# Mutating a nanobody against a KTSC domain

A tryptophan on a loop is the landmark of this site on a KTSC domain-containing protein from Polyangium. In the starting design, the nanobody's framework and all three CDR loops touch it.

Target: MQNRRSSIGDQGLPTDWVRPCETEAAEDFPPRVSVTSTSLRSVGYNPEAHELDLEFKDGRLYRYSGVPPEVHDELLHAPSLGRYFLANVRGQYPCERLC

Starting nanobody: QVQLQESGGGLVQAGGSLRLSCAASGYSISELNNGWYRQAPGKEREFVAAIDIPGFIDYADSVKGRFTISRDNAKNTVYLQMNSLKPEDTAVYYCAARPVDEGGDLYWGQGTQVTVSS

Predicted complex (target, then binder):
Amino acid sequence: MQNRRSSIGDQGLPTDWVRPCETEAAEDFPPRVSVTSTSLRSVGYNPEAHELDLEFKDGRLYRYSGVPPEVHDELLHAPSLGRYFLANVRGQYPCERLC
Amino acid sequence: QVQLQESGGGLVQAGGSLRLSCAASGYSISELNNGWYRQAPGKEREFVAAIDIPGFIDYADSVKGRFTISRDNAKNTVYLQMNSLKPEDTAVYYCAARPVDEGGDLYWGQGTQVTVSS
């Protein structure tokens, strides 16, 4: 199945960083909500597992573990979700890349 | 705005090694998704390797096991160590970056020529 992701850019230049993520992978994701952001596409949170799932516009999807619900709420209401991520999430919680 | 300067290209015999460097300015590389692309004459620019902000690494299948991407935050520089070079690795190699807080296009360096003679 071909499911290409790409950003808008100059003609002839690649704008996606990695191969498209296969959305049909055998992973059960909590629902993600689309967000208005220059960097993030969607955000999901599993309050029982304290897992924050971040999908970036370049197609990367990360799961951060041990994230308190307060951090999820603050992220969603931040003036810049990307800057909040850099300051308060990156490097603060264990991370795996899901695709 | 990100500015990228590649170096380390050159002429090398098949089986040899080169290390490319990409010095970044305008951003800390710890806040960038970084990668290397290459373009051979008459072909489209193709992905080679990437290292993302958390540090996860991807390689094109054609270079896996031979090339290694790394970064040095203190020097604000991304590297591509190229071993076991083949004539088909001949191309202009481009450093690319995208800050996490900016959507849209990649920032590109000017490129560095790598020529592998057989």

That landmark is target Trp17. Numbering runs sequentially along each chain, and mutations are always in the nanobody. Every structure here, like every rise, fall or tie, is computed rather than measured. The starting design is the first lead.

## 1. Ala50 to Gly, Asp52 to Tyr

What do these CDR2 mutations do together?

Prediction: The mutant scores far below the starting design, with no reliable pose. Ala50 packs against target Trp17, while Asp52 forms salt bridges to target Arg60 and Arg97 and a hydrogen bond to target Tyr62. Losing the methyl group, the charge or both could be responsible.

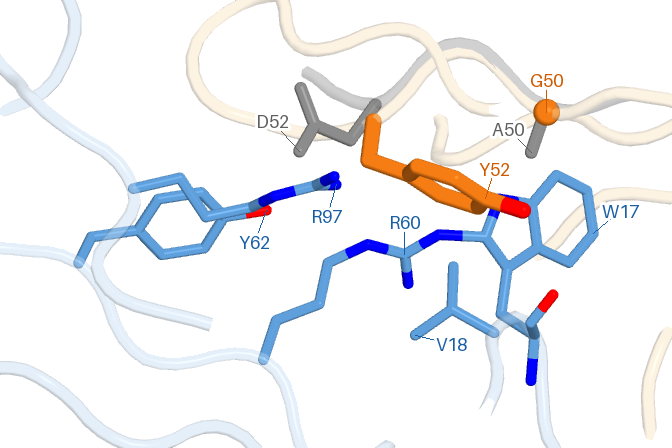
Asp52 to Tyr and Ala50 to Gly, laid onto the earlier pose near target Trp17, Arg60, Tyr62 and Arg97, with old side chains gray, new ones orange and target residues blue. In every panel, a dashed line is a polar contact in that particular model; the text follows the consensus of the predictions, so the two can differ.

## 2. Ile51 to Arg

How does arginine fare here in CDR2?

Prediction: Predicted affinity falls, and the pose becomes uncertain. Ile51 has no lasting target contact, so contacts cannot explain this. A long, charged side chain may disturb the loop.

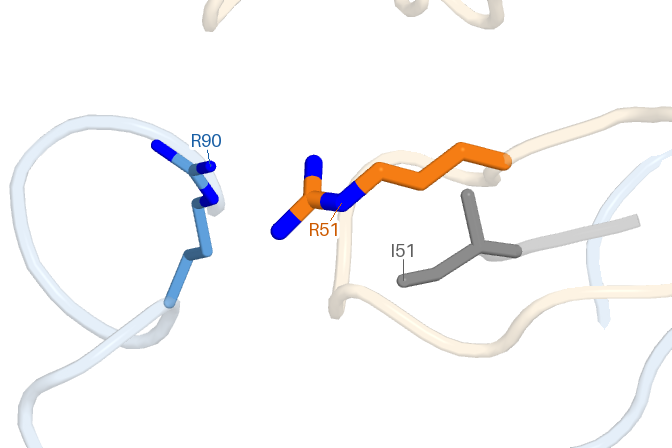
Ile51 to Arg, with target Arg90.

## 3. Pro54 to Glu

What if this CDR2 proline becomes an acid?

Prediction: Predicted affinity rises sharply, and this mutant becomes the current lead. Like proline, glutamate packs against target Tyr62 and Cys95, but it also reaches target Tyr64 and hydrogen-bonds to it. That polar reach probably helps. The backbone of nanobody Ile53 also gains a hydrogen bond to target Arg90.

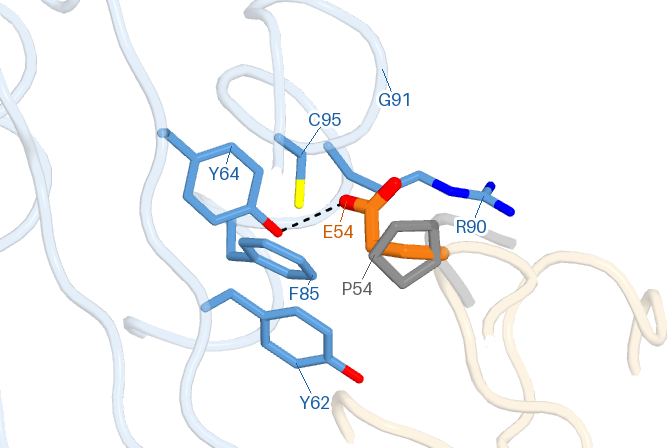
Pro54 to Glu, with target Tyr62, Tyr64 and Cys95.

## 4. Ser30 to Asp, Val100 to Trp, Gly103 to Ala

What follows from one CDR1 mutation and two in CDR3?

Prediction: Predicted affinity increases, and all three enter the current lead. The pose shifts. Valine touches target Phe56 and Phe85, and the larger tryptophan extends this packing to target Gly82 and Leu86. Where glycine grazes target Thr38, Ala103 meets target Lys57 and Asp58. Asp30 keeps serine's backbone hydrogen bond to target Arg90. Better hydrophobic coverage is a plausible cause, but no mutation is isolated.

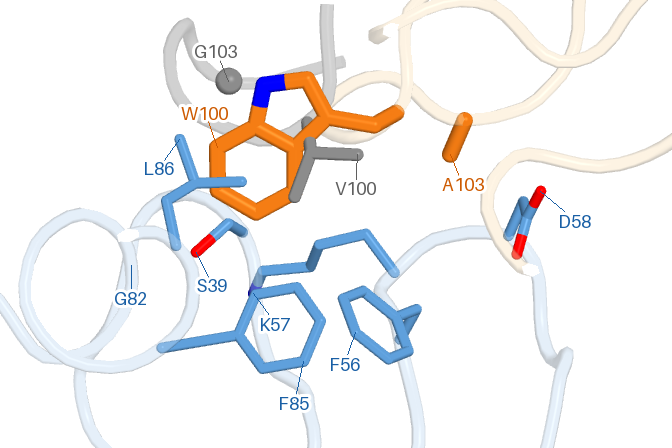
Val100 to Trp and Gly103 to Ala, with target Phe56, Lys57, Asp58, Phe85 and Leu86.

## 5. Glu102 to Asp, Ala103 to Pro

Do a shorter acid and a rigid ring matter in CDR3?

Prediction: The mutant ties with the current lead, which stays. Position 102 loses its faint touch on target Asp58, and Pro103 keeps only target Lys57. Nanobody Asn33 gains a hydrogen bond to target Asp58, perhaps compensating.

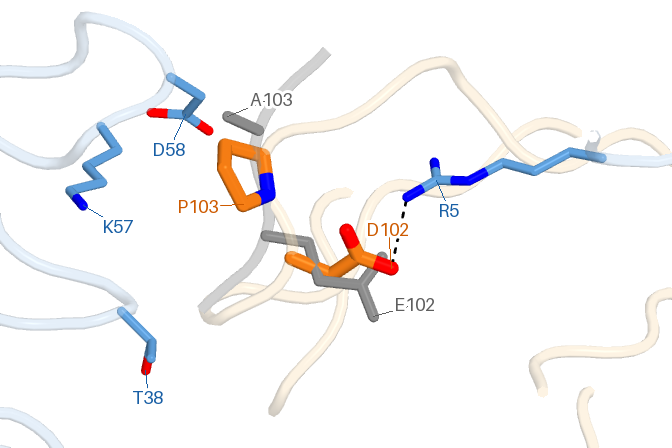
Ala103 to Pro and Glu102 to Asp, with target Lys57 and Asp58.

## 6. Ile57 to Pro

What does a proline do here in CDR2?

Prediction: Predicted affinity holds steady, so isoleucine stays. A faint contact with target Arg97 becomes a backbone hydrogen bond, but nanobody Asp105 loses its salt bridge to target Arg5. The changes may cancel.

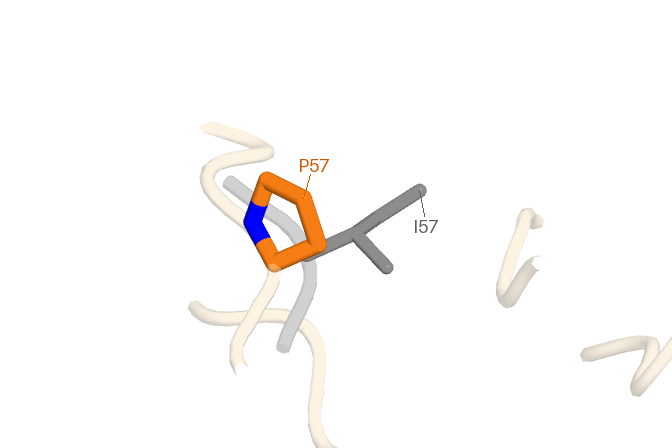
Ile57 to Pro, with no target residue close enough to draw.

## 7. Asp101 to Asn

Does this CDR3 charge matter?

Prediction: The mutant scores level with the current lead and is set aside. Acid and amide both rest against target Ser39, a contact that seems to need no charge.

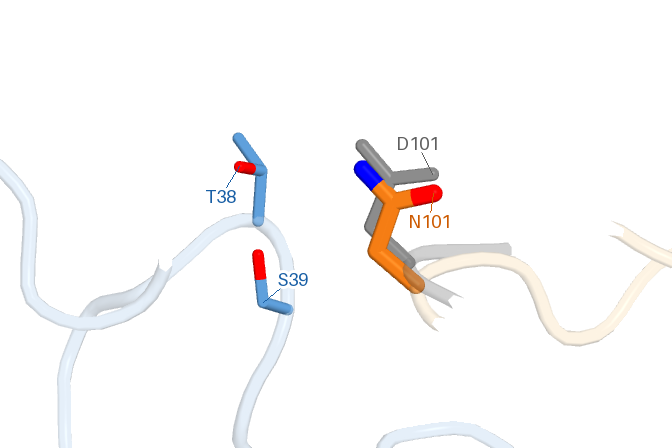
Asp101 to Asn, with target Thr38 and Ser39.

## 8. Glu54 to Trp, Trp100 to Asn

What if CDR2 gains a tryptophan and CDR3 loses one?

Prediction: Predicted affinity falls steeply, and no dependable pose emerges. Tryptophan cannot mimic glutamate's carboxylate at target Tyr64, and small, polar asparagine is a poor match for target Phe56, Phe85 and Leu86. Either mismatch could dominate.

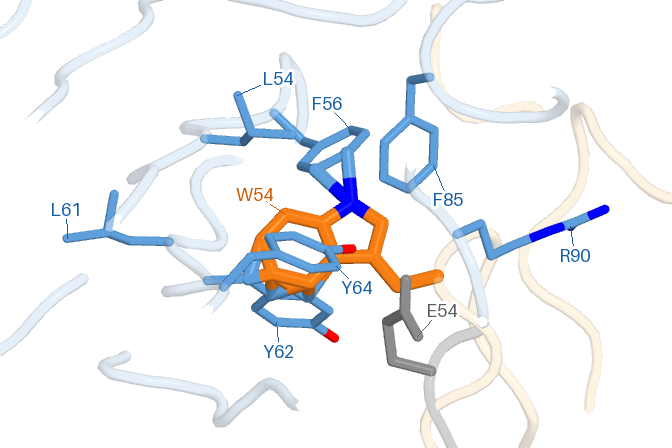
Glu54 to Trp, with target Tyr62, Tyr64 and Phe85.

## 9. Phe56 to Trp

How does a larger aromatic fare in CDR2?

Prediction: Predicted affinity decreases. Both rings pack against target Tyr62, Cys95, Glu96 and Arg97, so the bulk finds no new partner. Nanobody Asp105 loses its salt bridge to target Arg5, but that also happens in the tied Ile57 mutant. The contacts leave the decrease largely unexplained.

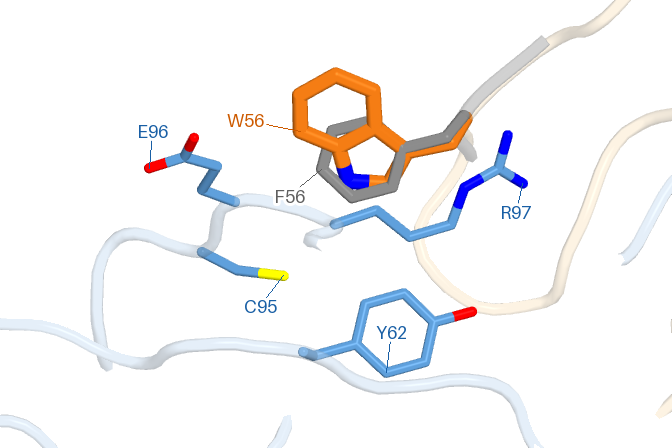
Phe56 to Trp, with target Tyr62, Cys95, Glu96 and Arg97.

## 10. Glu31 to Leu, Asn34 to Thr

What comes of this CDR1 pair?

Prediction: The mutant scores above the current lead and replaces it. Glu31 only grazes target Leu86 and Arg90, whereas Leu31 packs against that leucine, a natural hydrophobic match. Thr34 gives up asparagine's faint contact with target Trp17. The pose shifts, and nanobody Arg98 is no longer close to the like-charged target Arg60. Leucine may drive the gain, but it is never tried alone.

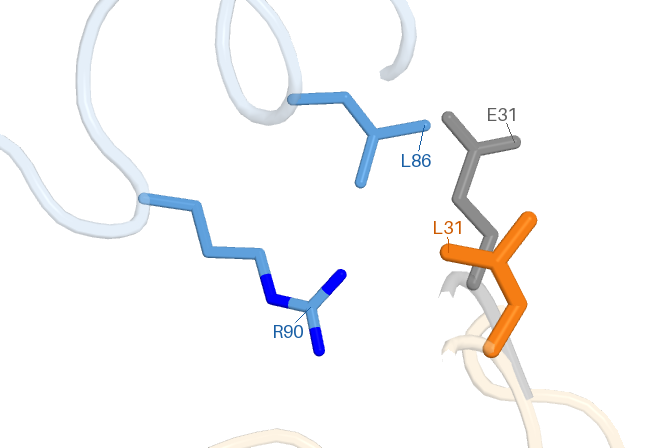
Glu31 to Leu, with target Leu86 and Arg90.

## 11. Asp52 to Trp, Arg98 to His

What if aromatic rings replace charges in CDR2 and CDR3?

Prediction: Predicted affinity decreases sharply, leaving no trustworthy pose. Asp52 pairs with target Arg97 and Arg98 with target Asp58, and neither replacement is likely to sustain a salt bridge. Both mutants lacking Asp52 fare badly, though each carries a second mutation.

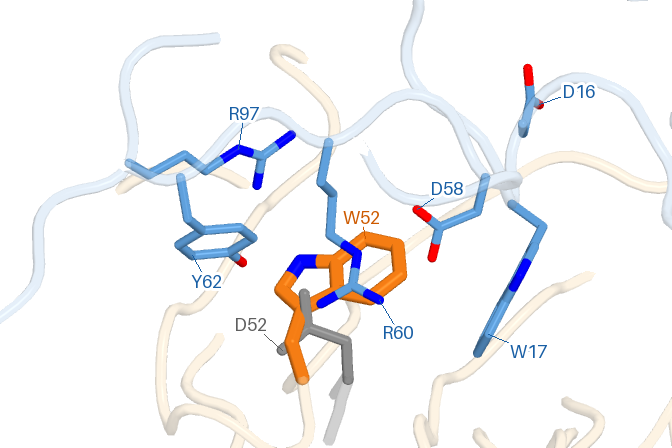
Asp52 to Trp, with target Arg60, Tyr62 and Arg97.

## 12. Ile53 to Phe, Leu106 to Thr

What about a ring in CDR2 and a smaller residue in CDR3?

Prediction: Predicted affinity is essentially unchanged, and the current lead stands. Phe53 keeps the backbone hydrogen bond to target Arg90 and adds packing against target Phe56, Tyr62 and Phe85. However, Thr106 loses leucine's contact with target Thr15, and in the shifted pose nanobody Leu31 leaves target Leu86. Gains and losses may balance.

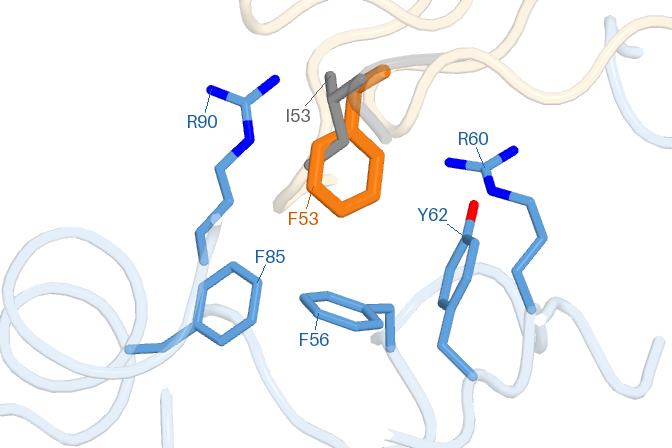
Ile53 to Phe, with target Phe56, Tyr62, Phe85 and Arg90.

## 13. Asp101 to Asn

Does this mutation behave differently now that CDR1 has changed?

Prediction: It again ties with the current lead and is not kept. The contact with target Ser39 persists. Nanobody Arg98 comes near target Arg60, with no evident cost.

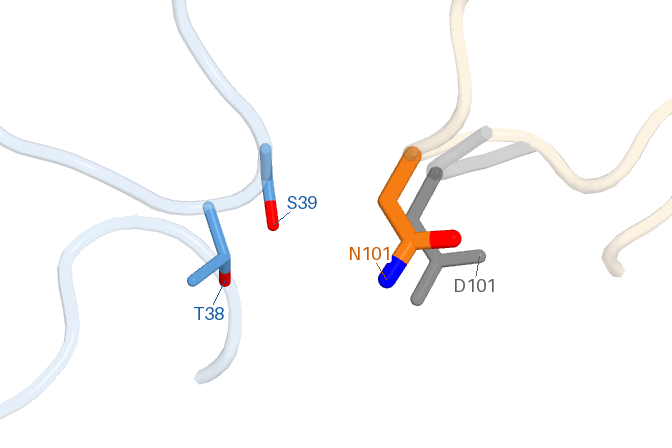
Asp101 to Asn, with target Thr38 and Ser39.

## 14. Asp101 to Thr

And what about a branched side chain there?

Prediction: Predicted affinity neither rises nor falls appreciably, so aspartate stays. Threonine also rests against target Ser39, suggesting that various small polar residues serve equally well.

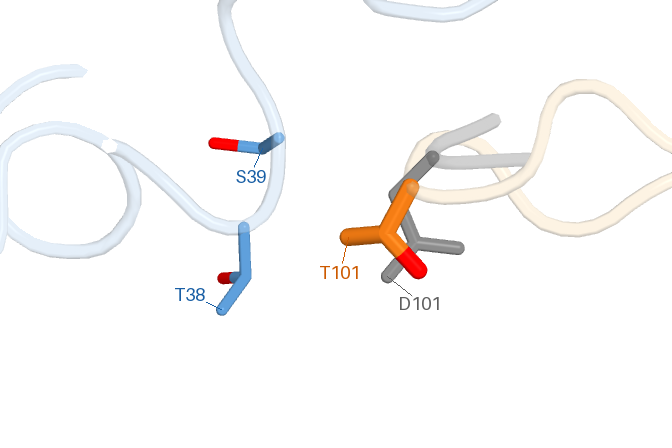
Asp101 to Thr, with target Thr38 and Ser39.

## 15. Phe56 to Met, Arg98 to Tyr, Leu106 to Asp

How do these CDR2 and CDR3 mutations combine?

Prediction: The mutant scores far below the current lead. In a shifted pose, Met56 loses the ring's contact with target Tyr62. Tyr98 reaches target Trp17 but trades the salt bridge to target Asp58 for a hydrogen bond. Asp106 leaves target Thr15. Weaker packing and lost charge pairing may both contribute.

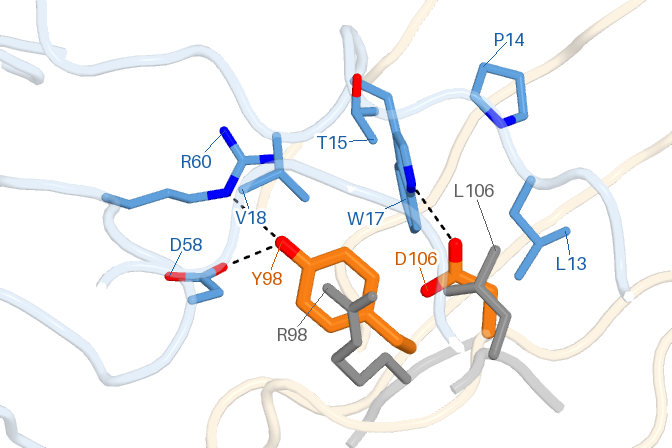
Arg98 to Tyr and Leu106 to Asp, with target Thr15, Trp17 and Asp58.

## 16. Asn33 to Gly, Tyr107 to Pro

What happens with glycine in CDR1 and proline in CDR3?

Prediction: Predicted affinity falls. Asn33 packs against target Arg60, whereas glycine only brushes target Trp17. Position 107 has no lasting target contact either way. The pose shifts, separating nanobody Leu31 from target Leu86 and breaking the salt bridge between nanobody Arg98 and target Asp58. Altered loop shapes may be the cause.

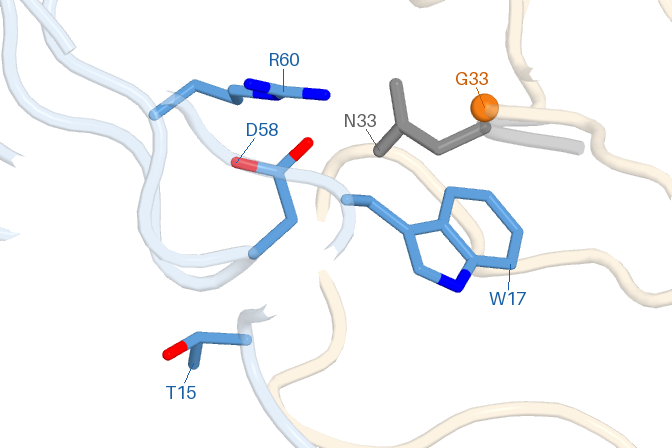
Asn33 to Gly, with target Trp17, Asp58 and Arg60.

## What this target wants

The best design is mutant 10, carrying Asp30, Leu31, Thr34, Glu54, Trp100 and Ala103. Its predicted affinity is far above that of the starting design, and its interface is modelled with confidence.

Final nanobody: QVQLQESGGGLVQAGGSLRLSCAASGYSIDLLNTGWYRQAPGKEREFVAAIDIEGFIDYADSVKGRFTISRDNAKNTVYLQMNSLKPEDTAVYYCAARPWDEAGDLYWGQGTQVTVSS

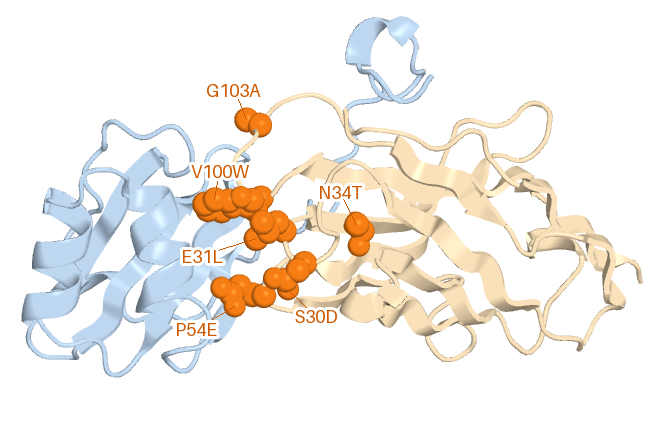
The final complex, with the target pale blue, the nanobody pale orange and side chains that differ from the start as orange spheres.

The predictions favor glutamate at nanobody position 54, hydrogen-bonding to target Tyr64, and phenylalanine rather than tryptophan at 56, against the target strands. Evidence from combined mutations points to a large aromatic at 100 and leucine at 31, covering the hydrophobic patch around target Phe85 and Leu86. Framework aromatics Tyr37 and Phe47 cover target Trp17.

They also favor matched charges: nanobody Asp52 and Asp58 with target Arg97, nanobody Asp30 with target Arg90, and nanobody Arg98 with target Asp58. Positions 57 and 101 to 103 tolerate the changes tried. They suggest avoiding arginine at 51 and, less certainly, aromatics at 52, replacing Arg98, and pairing glycine at 33 with proline at 107.